Client: The target is a DUF3052 domain-containing protein from Actinomycetes, with this sequence: MDDPPADADIVDRAVTADVVLSFVTAAAQVPDRIAGNADTIFPASALWILWPRKATGHVSDVDENLIRETALGLGLVDVKVAAVDDDWSGLKLVWRKENRHR

The starting antibody Fv is: VH: EVQLVESGGGLVQPGGSLRLSCAASGYTFSSYFMNWVRQAPGKGLEWVGDIYINSGFINYNQNFKDRFTISRDKSKNTAYLQMNSLRAEDTAVYYCARTSSPYFAFHGIAYWGQGTLVTVSS VL: DIQMTQSPSSLSASVGDRVTITCRASESITYRDYKFLNWFQQKPGKAPKLLIYSADKLQSGVPSRFSGSGSGTDFTLTISSLQPEDFATYYCHQSYAFPRAFGQGTKVEIK

Computed backbone of the complex, before any changes:
């Protein structure tokens, strides 16, 4: 799945055959959600981290750079950003190629 | 004040086993990576592996993966390094070390214990 | 695995000298503007101390005479005016790929 589903629900995790979705509303959740799903998406599946869109008036301490920097530290990389809908932005994370051999 | 205290080092014979402990205090234990790093006498630093405490997500240096196991007990604020099938070349000071930040794990490893000596000798 | 090679392995210098240590990674350890290179100082019998993270960012409490630079595969630690307390061994460290890796170390000795 190259884009997150248009009608993603508000849960802390959703899983399809090749994609995991995880919603975050606070910066403190980000390391847990990425690390907690890292094994599930290894080596070739994707994790979308979704956070409230600031452009539509939502307030949170989560932003794209926080998610990217956390993911990079865990051996993942970001490959796509998208506005999921009016309320959610998403960042698509995959294992960095160099880290796909455990 | 972040404090890390290693224990469990000592003299062990080749082929033996030893479990090292890293007792952590002064911060939220579950929110960070803990690293194990060793240093043979007169030699440089060697990364053994790390663990993200909350989820238990572990990364190993492949040189140790078959003989060493990293784990933790969140209720005791303690990380562990189980070392099996020890060899003379495993003689080293073993450090536990916490990443500087829970969000930016690549921002270095700012907090280190004092180290515990493991000697593998007949 | 990424190999980290420091140069020189050792050097002798006097108080007040400018000291430069290089570190080369066998493959790039940079992603976008992120640089996965850290520098540590270690004195005999002590644990390592973080000096520089992200190639060029000074850790809190570290004197401003320490600086770092570089990107891609080539990185440099500089001590602008060596002080007596700076005689130690210095290690670079990559946090880009697993396994993480340290360079072999550079011992800075008094001349």
């Amino acid at each position: 799945m190259d884009d997150p589903p248009a009608d993603a629900d508000i849960v802390d995790r959703a899983v399809t055959a090749d994609v995991v979705l995880s919603f975050v509303t606070a910066a403190a959740q980000v390391p847990d959600r990425i690390a907690g799903n890292a094994d599930t998406i290894f080596p070739a599946s994707a994790l979308w981290i979704l956070w409230p869109r600031k452009a539509t008036g939502h307030v949170s301490d989560v932003d794209e750079n926080l998610i990217r920097e956390t993911a990079l530290g865990l051996g993942l990389v970001d490959v796509k950003v998208a506005a999921v809908d009016d309320d959610w932005s998403g960042l698509k994370l995959v294992w960095r190629k160099e880290n796909r051999h455990r | 004040e972040v404090q890390l205290v290693e224990s469990g080092g000592g003299l062990v014979q080749p082929g033996g086993s030893l479990r090292l402990s890293c007792a952590a205090s002064g911060y939220t234990f579950s929110s960070y990576f803990m690293n194990w790093v060793r240093q043979a006498p007169g030699k440089g630093l060697e990364w053994v592996g790390d663990i993200y405490i909350n989820s238990g997500f572990i990364n190993y240096n492949q040189n140790f993966k078959d003989r060493f196991t990293i784990s933790r007990d969140k209720s005791k604020n303690t990380a562990y390094l189980q070392m099996n099938s020890l060899r003379a070349e495993d003689t080293a000071v073993y450090y536990c070390a916490r990443t500087s930040s829970p969000y930016f794990a690549f921002h270095g490893i700012a907090y280190w214990g004092q180290g515990t000596l493991v000697t593998v000798s007949s | 695995d990424i190999q980290m090679t420091q140069s020189p392995s050792s050097l002798s210098a006097s108080v007040g000298d400018r000291v430069t240590i290089t570190c080369r990674a066998s493959e790039s350890i940079t992603y976008r503007d992120y640089k996965f290179l850290n520098w540590f100082q270690q004195k005999p019998g002590k644990a390592p101390k973080l000096l520089i993270y992200s190639a060029d960012k000074l850790q809190s409490g570290v004197p401003s005479r320490f600086s770092g630079s570089g990107s891609g595969t080539d990185f440099t630690l500089t001590i602008s005016s060596l002080q007596p307390e700076d005689f130690a061994t210095y290690y670079c460290h990559q946090s880009y790929a697993f396994p993480r890796a340290f360079g072999q170390g550079t011992k800075v000795e008094i001349k």

What is the site like?

Consultant: It is largely helical, with hydrophobic Leu72 and Leu74 and acidic Asp32, Glu69 and Asp78. Target residues go unprefixed; H: and L: mark the antibody's heavy and light chains, each numbered sequentially. All structures and outcomes here are computed predictions, not measurements.

Client: What happens with H:F57P and L:F98S?

Consultant: The modelled interaction gets weaker. Both phenylalanines lie against Leu74 in the baseline, our best design so far, and H:Phe57 also meets Ala38 and Trp95. The mutant cannot be placed reliably, so lost hydrophobic cover is only a likely explanation.

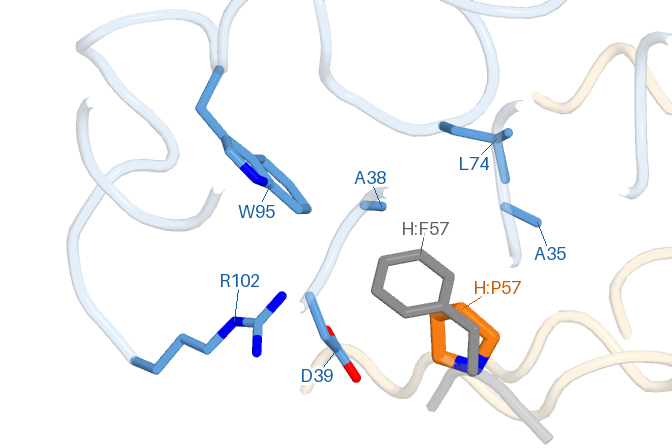
H:F57P is shown with the old side chain gray, the new one orange, and target residues including Ala38, Leu74 and Trp95 blue. These views use one predicted model apiece and draw its polar contacts as dashes; the discussion ignores those that don't recur across predictions.

Client: And H:A105P with L:Y96T?

Consultant: That is a poorer predicted binder. Originally H:Ala105 touches Gly73, while L:Tyr96 lies along Arg96 and Glu98. Proline may constrain the loop and threonine has less reach, but the new arrangement is too uncertain to tell.

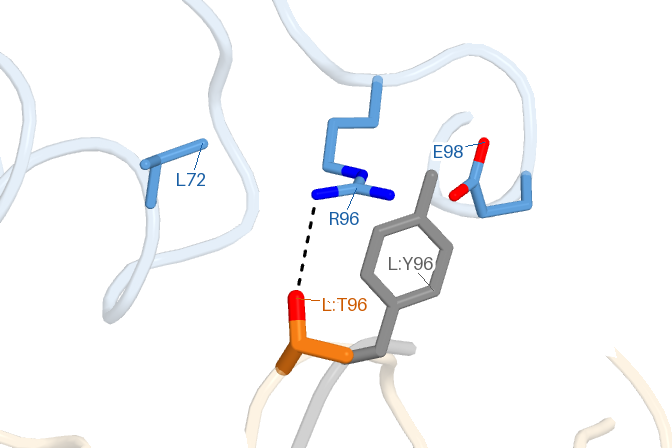
L:Y96T appears with Leu72, Arg96 and Glu98.

Client: What about H:F57Y and H:F106Y?

Consultant: The modelled interaction strengthens, making this the baseline. In CDR-H2, H:Tyr57 trades Leu74 for Ala35 and Asp39. In CDR-H3, H:Tyr106 keeps its packing, adds Gly73 and hydrogen-bonds to Glu69, though L:Tyr34 loses its own bond there. Hydroxyls plausibly suit these acidic surroundings.

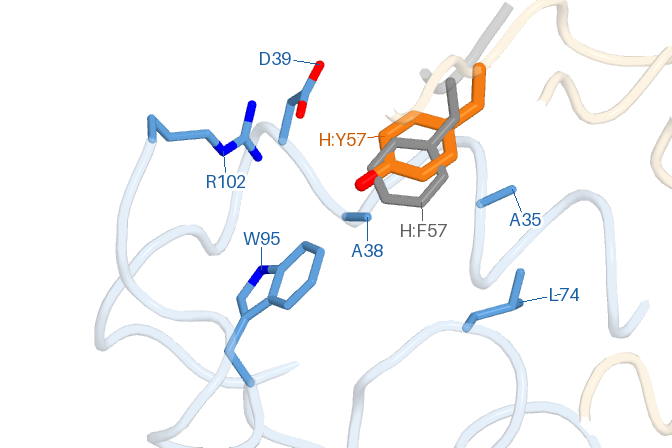
H:F57Y is drawn among Ala35, Ala38, Asp39, Leu74 and Trp95.

Client: How does H:S55T fare?

Consultant: It is a better predicted binder and is kept. Either side chain only grazes Asp32 and Ala35, so the contacts do not explain the gain.

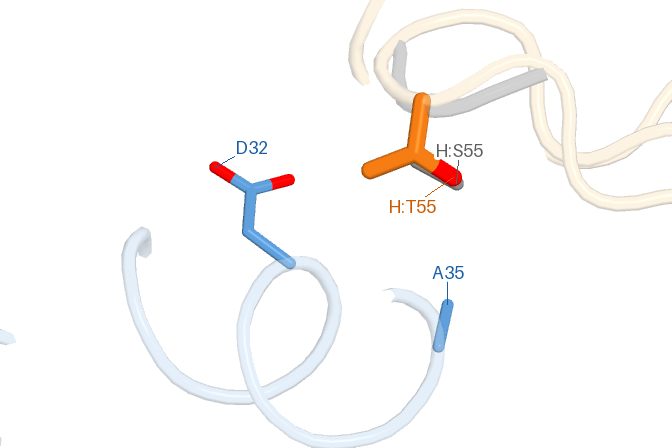
H:S55T is shown beside Asp32 and Ala35.

Client: What do H:Y57R and L:R32K do?

Consultant: They weaken the modelled interaction. H:Arg57 turns the Asp39 contact into a salt bridge but approaches Arg102, which may repel it. In CDR-L1, L:Lys32 retains the salt bridge to Asp78 while no longer resting against Arg68. Neither change is kept.

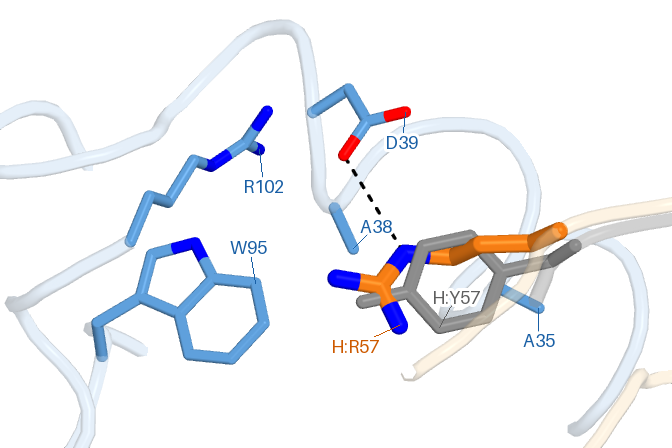
H:Y57R appears with Asp39, Trp95 and Arg102.

Client: And H:N54S with L:F36M?

Consultant: This mutant is a better predicted binder and becomes the baseline. H:Ser54 preserves the hydrogen bond to Asp32, and L:Met36 the contact with Leu72. Flexible methionine might fit more comfortably, but the unchanged contacts give no clear reason.

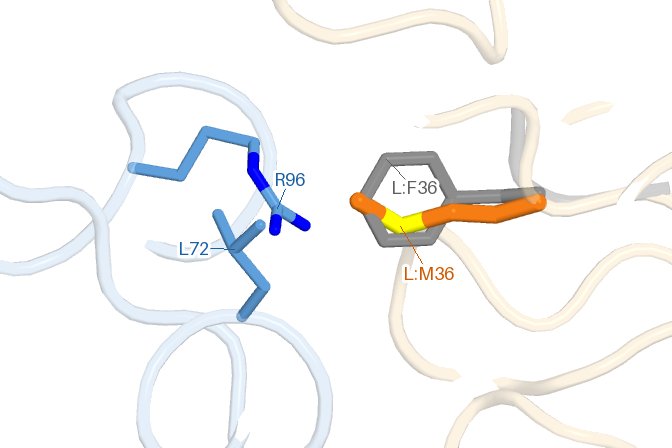
L:F36M is drawn with Leu72 and Arg96.

Client: What about H:Y103F and L:Y96W?

Consultant: The modelled interaction is weaker. H:Phe103 keeps the tyrosine's contacts and adds Ala28. In CDR-L3, L:Trp96 shifts its packing from Glu98 to Leu72, with hydrogen bonds intact. Elsewhere, H:Tyr57 changes partners and H:Tyr106 leaves Gly73. No single cause stands out.

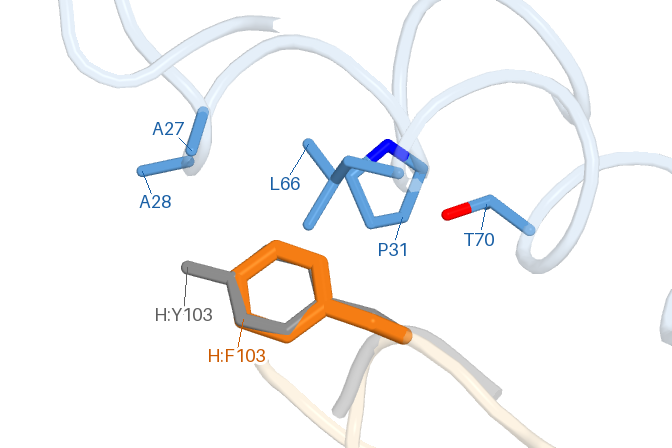
H:Y103F is shown with Ala27, Ala28, Pro31 and Leu66.

Client: How do H:F33Y and H:Y52V compare?

Consultant: They give a far poorer predicted binder. In CDR-H2, H:Tyr52 covers Pro31, Asp32 and Ala35 and hydrogen-bonds to Asp32; the short valine reaches only Ala35. H:Tyr103 also loses its backbone bond to Thr70. Those losses probably matter, although H:Tyr33, still against Leu74, may share the blame.

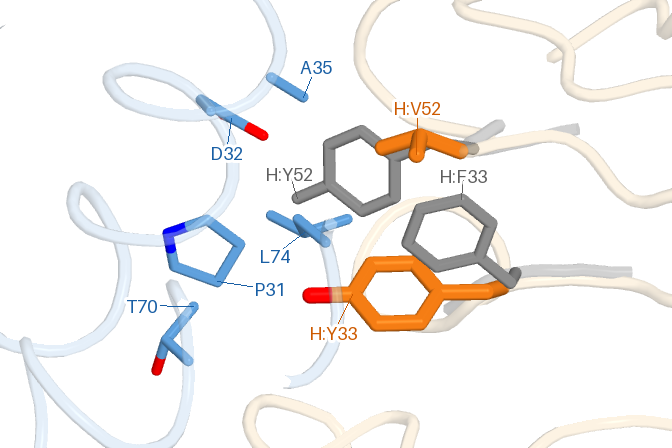
H:Y52V and H:F33Y appear with Pro31, Asp32, Ala35 and Leu74.

Client: Suppose H:Y103F comes with H:F104V?

Consultant: The modelled interaction weakens. Both CDR-H3 positions let go of Leu66, and H:Phe103 lacks the backbone bond to Thr70. The smaller H:Val104 touches only Glu69. A new hydrogen bond from H:His107 to Glu69 apparently cannot compensate.

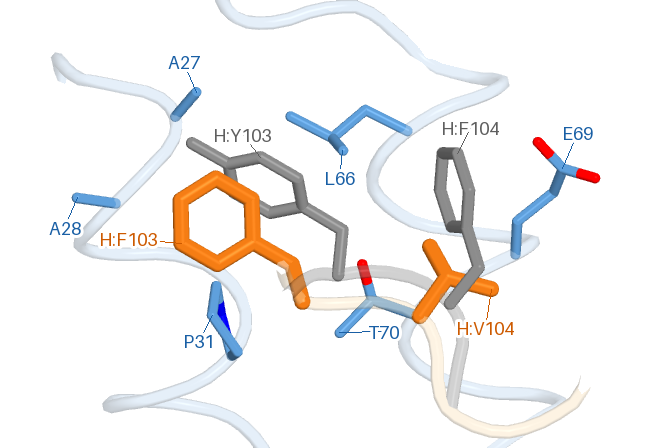
H:Y103F and H:F104V are drawn with Leu66, Glu69 and Thr70.

Client: What of H:F33L and H:F104R?

Consultant: The modelled interaction gets stronger, and both carry forward. H:Leu33, in CDR-H1, still meets Leu74. H:Arg104 gives up Leu66 but forms a salt bridge with Glu69, which now hydrogen-bonds to L:Tyr34 instead of H:Tyr106. H:Tyr103 gains another backbone bond to Thr70. Charge pairing is a plausible contributor, though neither change is tested alone.

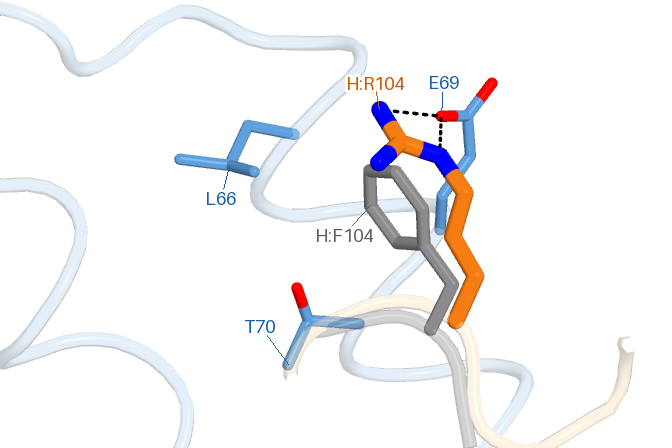
H:F104R is shown beside Leu66, Glu69 and Thr70.

Client: And H:Y52I with L:Y34R?

Consultant: That mutant is a much poorer predicted binder. It removes two tyrosines that combine packing with hydrogen bonds: H:Tyr52 to Asp32 and L:Tyr34 to Glu69. Isoleucine cannot supply that bond, and arginine might repel Arg68, but no dependable structure emerges to confirm this.

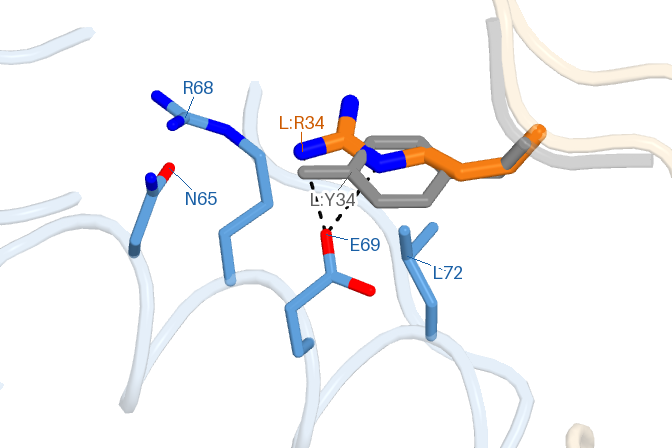
L:Y34R appears with Arg68, Glu69 and Leu72.

Client: What comes of H:G56N and L:R32K?

Consultant: A better predicted binder, and the new baseline. H:Asn56, like the glycine, makes no consistent contact, but neighbouring H:Thr55 now reaches Gly36. H:Tyr57 regains Ala35 and hydrogen-bonds to the Leu74 backbone rather than Arg102, suggesting that CDR-H2 settles differently. L:Lys32 again keeps the Asp78 bridge without the Arg68 packing; having appeared in both a gain and a loss, its own effect is unclear.

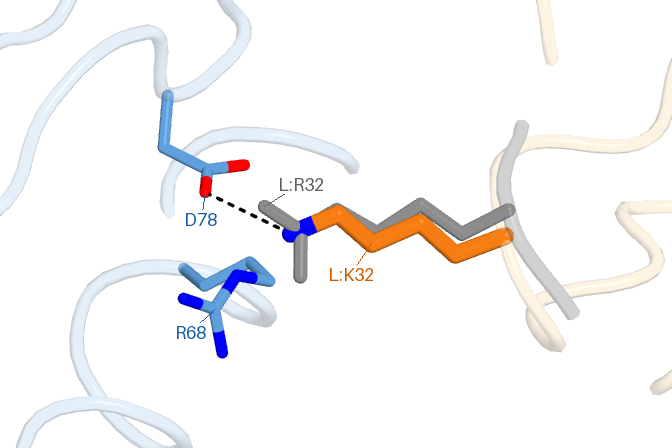
L:R32K is drawn with Arg68 and Asp78.

Client: How about H:A105P with L:Y31R?

Consultant: The modelled interaction is about level, so the baseline stands. H:Pro105 extends from Gly73 to Thr70 and Leu74, while L:Arg31 keeps Leu72 and Val77 but forfeits the tyrosine's hydrogen bonds to Asp78. Backbone bonding to Thr70 passes from H:Tyr103 to H:Arg104. Gains and losses may cancel.

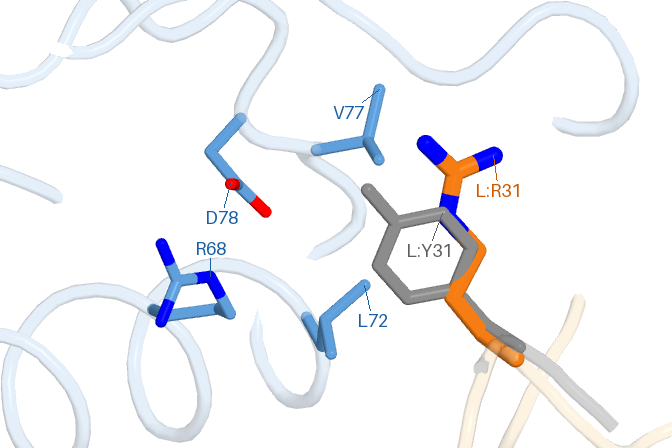
L:Y31R is shown with Leu72, Val77 and Asp78.

Client: And H:Y106Q with L:K32D?

Consultant: Together they make a poorer predicted binder. H:Gln106 bonds to the Glu69 backbone but lacks the ring's packing against Glu69 and Leu72. L:Asp32 loses the Asp78 salt bridge, as expected when an acid replaces a base, and finds no lasting partner.

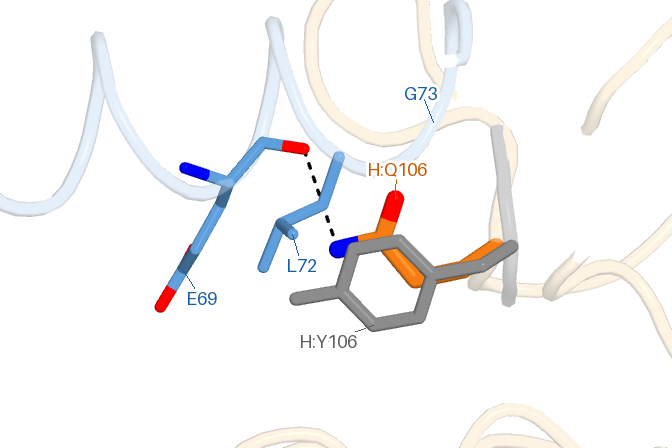
H:Y106Q appears beside Glu69, Leu72 and Gly73.

Client: What happens with H:L33Y and H:A105H?

Consultant: The modelled interaction gets far weaker. H:Tyr33 still touches Leu74, and H:His105 adds a hydrogen bond to the backbone of its existing neighbour, Gly73. However, H:Tyr57 loses Leu74 and Trp95. The bulkier pair may crowd the interface and displace CDR-H2.

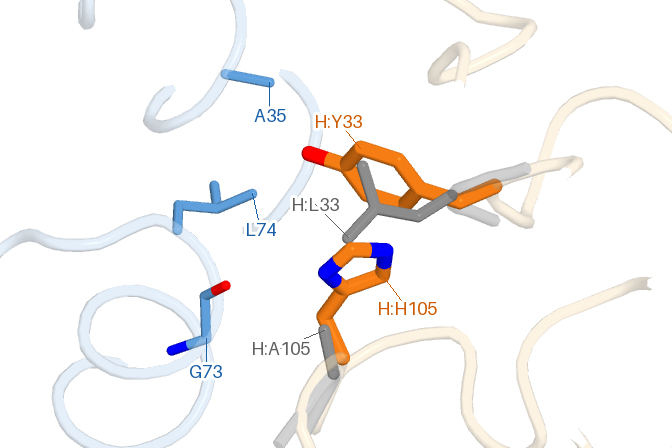
H:L33Y and H:A105H are drawn with Ala35, Gly73 and Leu74.

Client: Which design comes out best overall?

Consultant: The one carrying H:F33L, H:N54S, H:S55T, H:G56N, H:F57Y, H:F104R, H:F106Y, L:R32K and L:F36M. It is a far better predicted binder than the start, with a confidently modelled interface.

Its sequence is: VH: EVQLVESGGGLVQPGGSLRLSCAASGYTFSSYLMNWVRQAPGKGLEWVGDIYISTNYINYNQNFKDRFTISRDKSKNTAYLQMNSLRAEDTAVYYCARTSSPYRAYHGIAYWGQGTLVTVSS VL: DIQMTQSPSSLSASVGDRVTITCRASESITYKDYKMLNWFQQKPGKAPKLLIYSADKLQSGVPSRFSGSGSGTDFTLTISSLQPEDFATYYCHQSYAFPRAFGQGTKVEIK

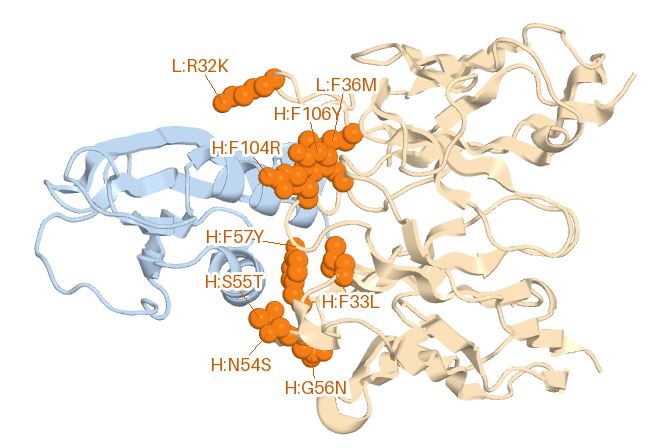
The final complex shows the target in pale blue, the binder in pale orange, and side chains differing from the start as orange spheres.

Client: So what does this target want from a binder?

Consultant: The predictions favor hydrophobic cover combined with polar partners for the acids. H:Leu33, H:Tyr57 and L:Phe98 surround Leu74; H:Tyr106, L:Tyr31, L:Tyr34 and L:Met36 surround Leu72; and H:Tyr103 spans Pro31 and Leu66. Asp32 takes hydrogen bonds from H:Tyr52 and H:Ser54, with threonine preferred to serine at H:55. Positive H:Arg104 and L:Lys32 pair with Glu69 and Asp78.

They disfavor aliphatic replacements for H:Tyr52, tyrosine at H:33, phenylalanine at H:103, proline or arginine at H:57, and losing the H:106 ring together with the positive charge at L:32. Those warnings all come from paired changes, so individual blame remains an inference.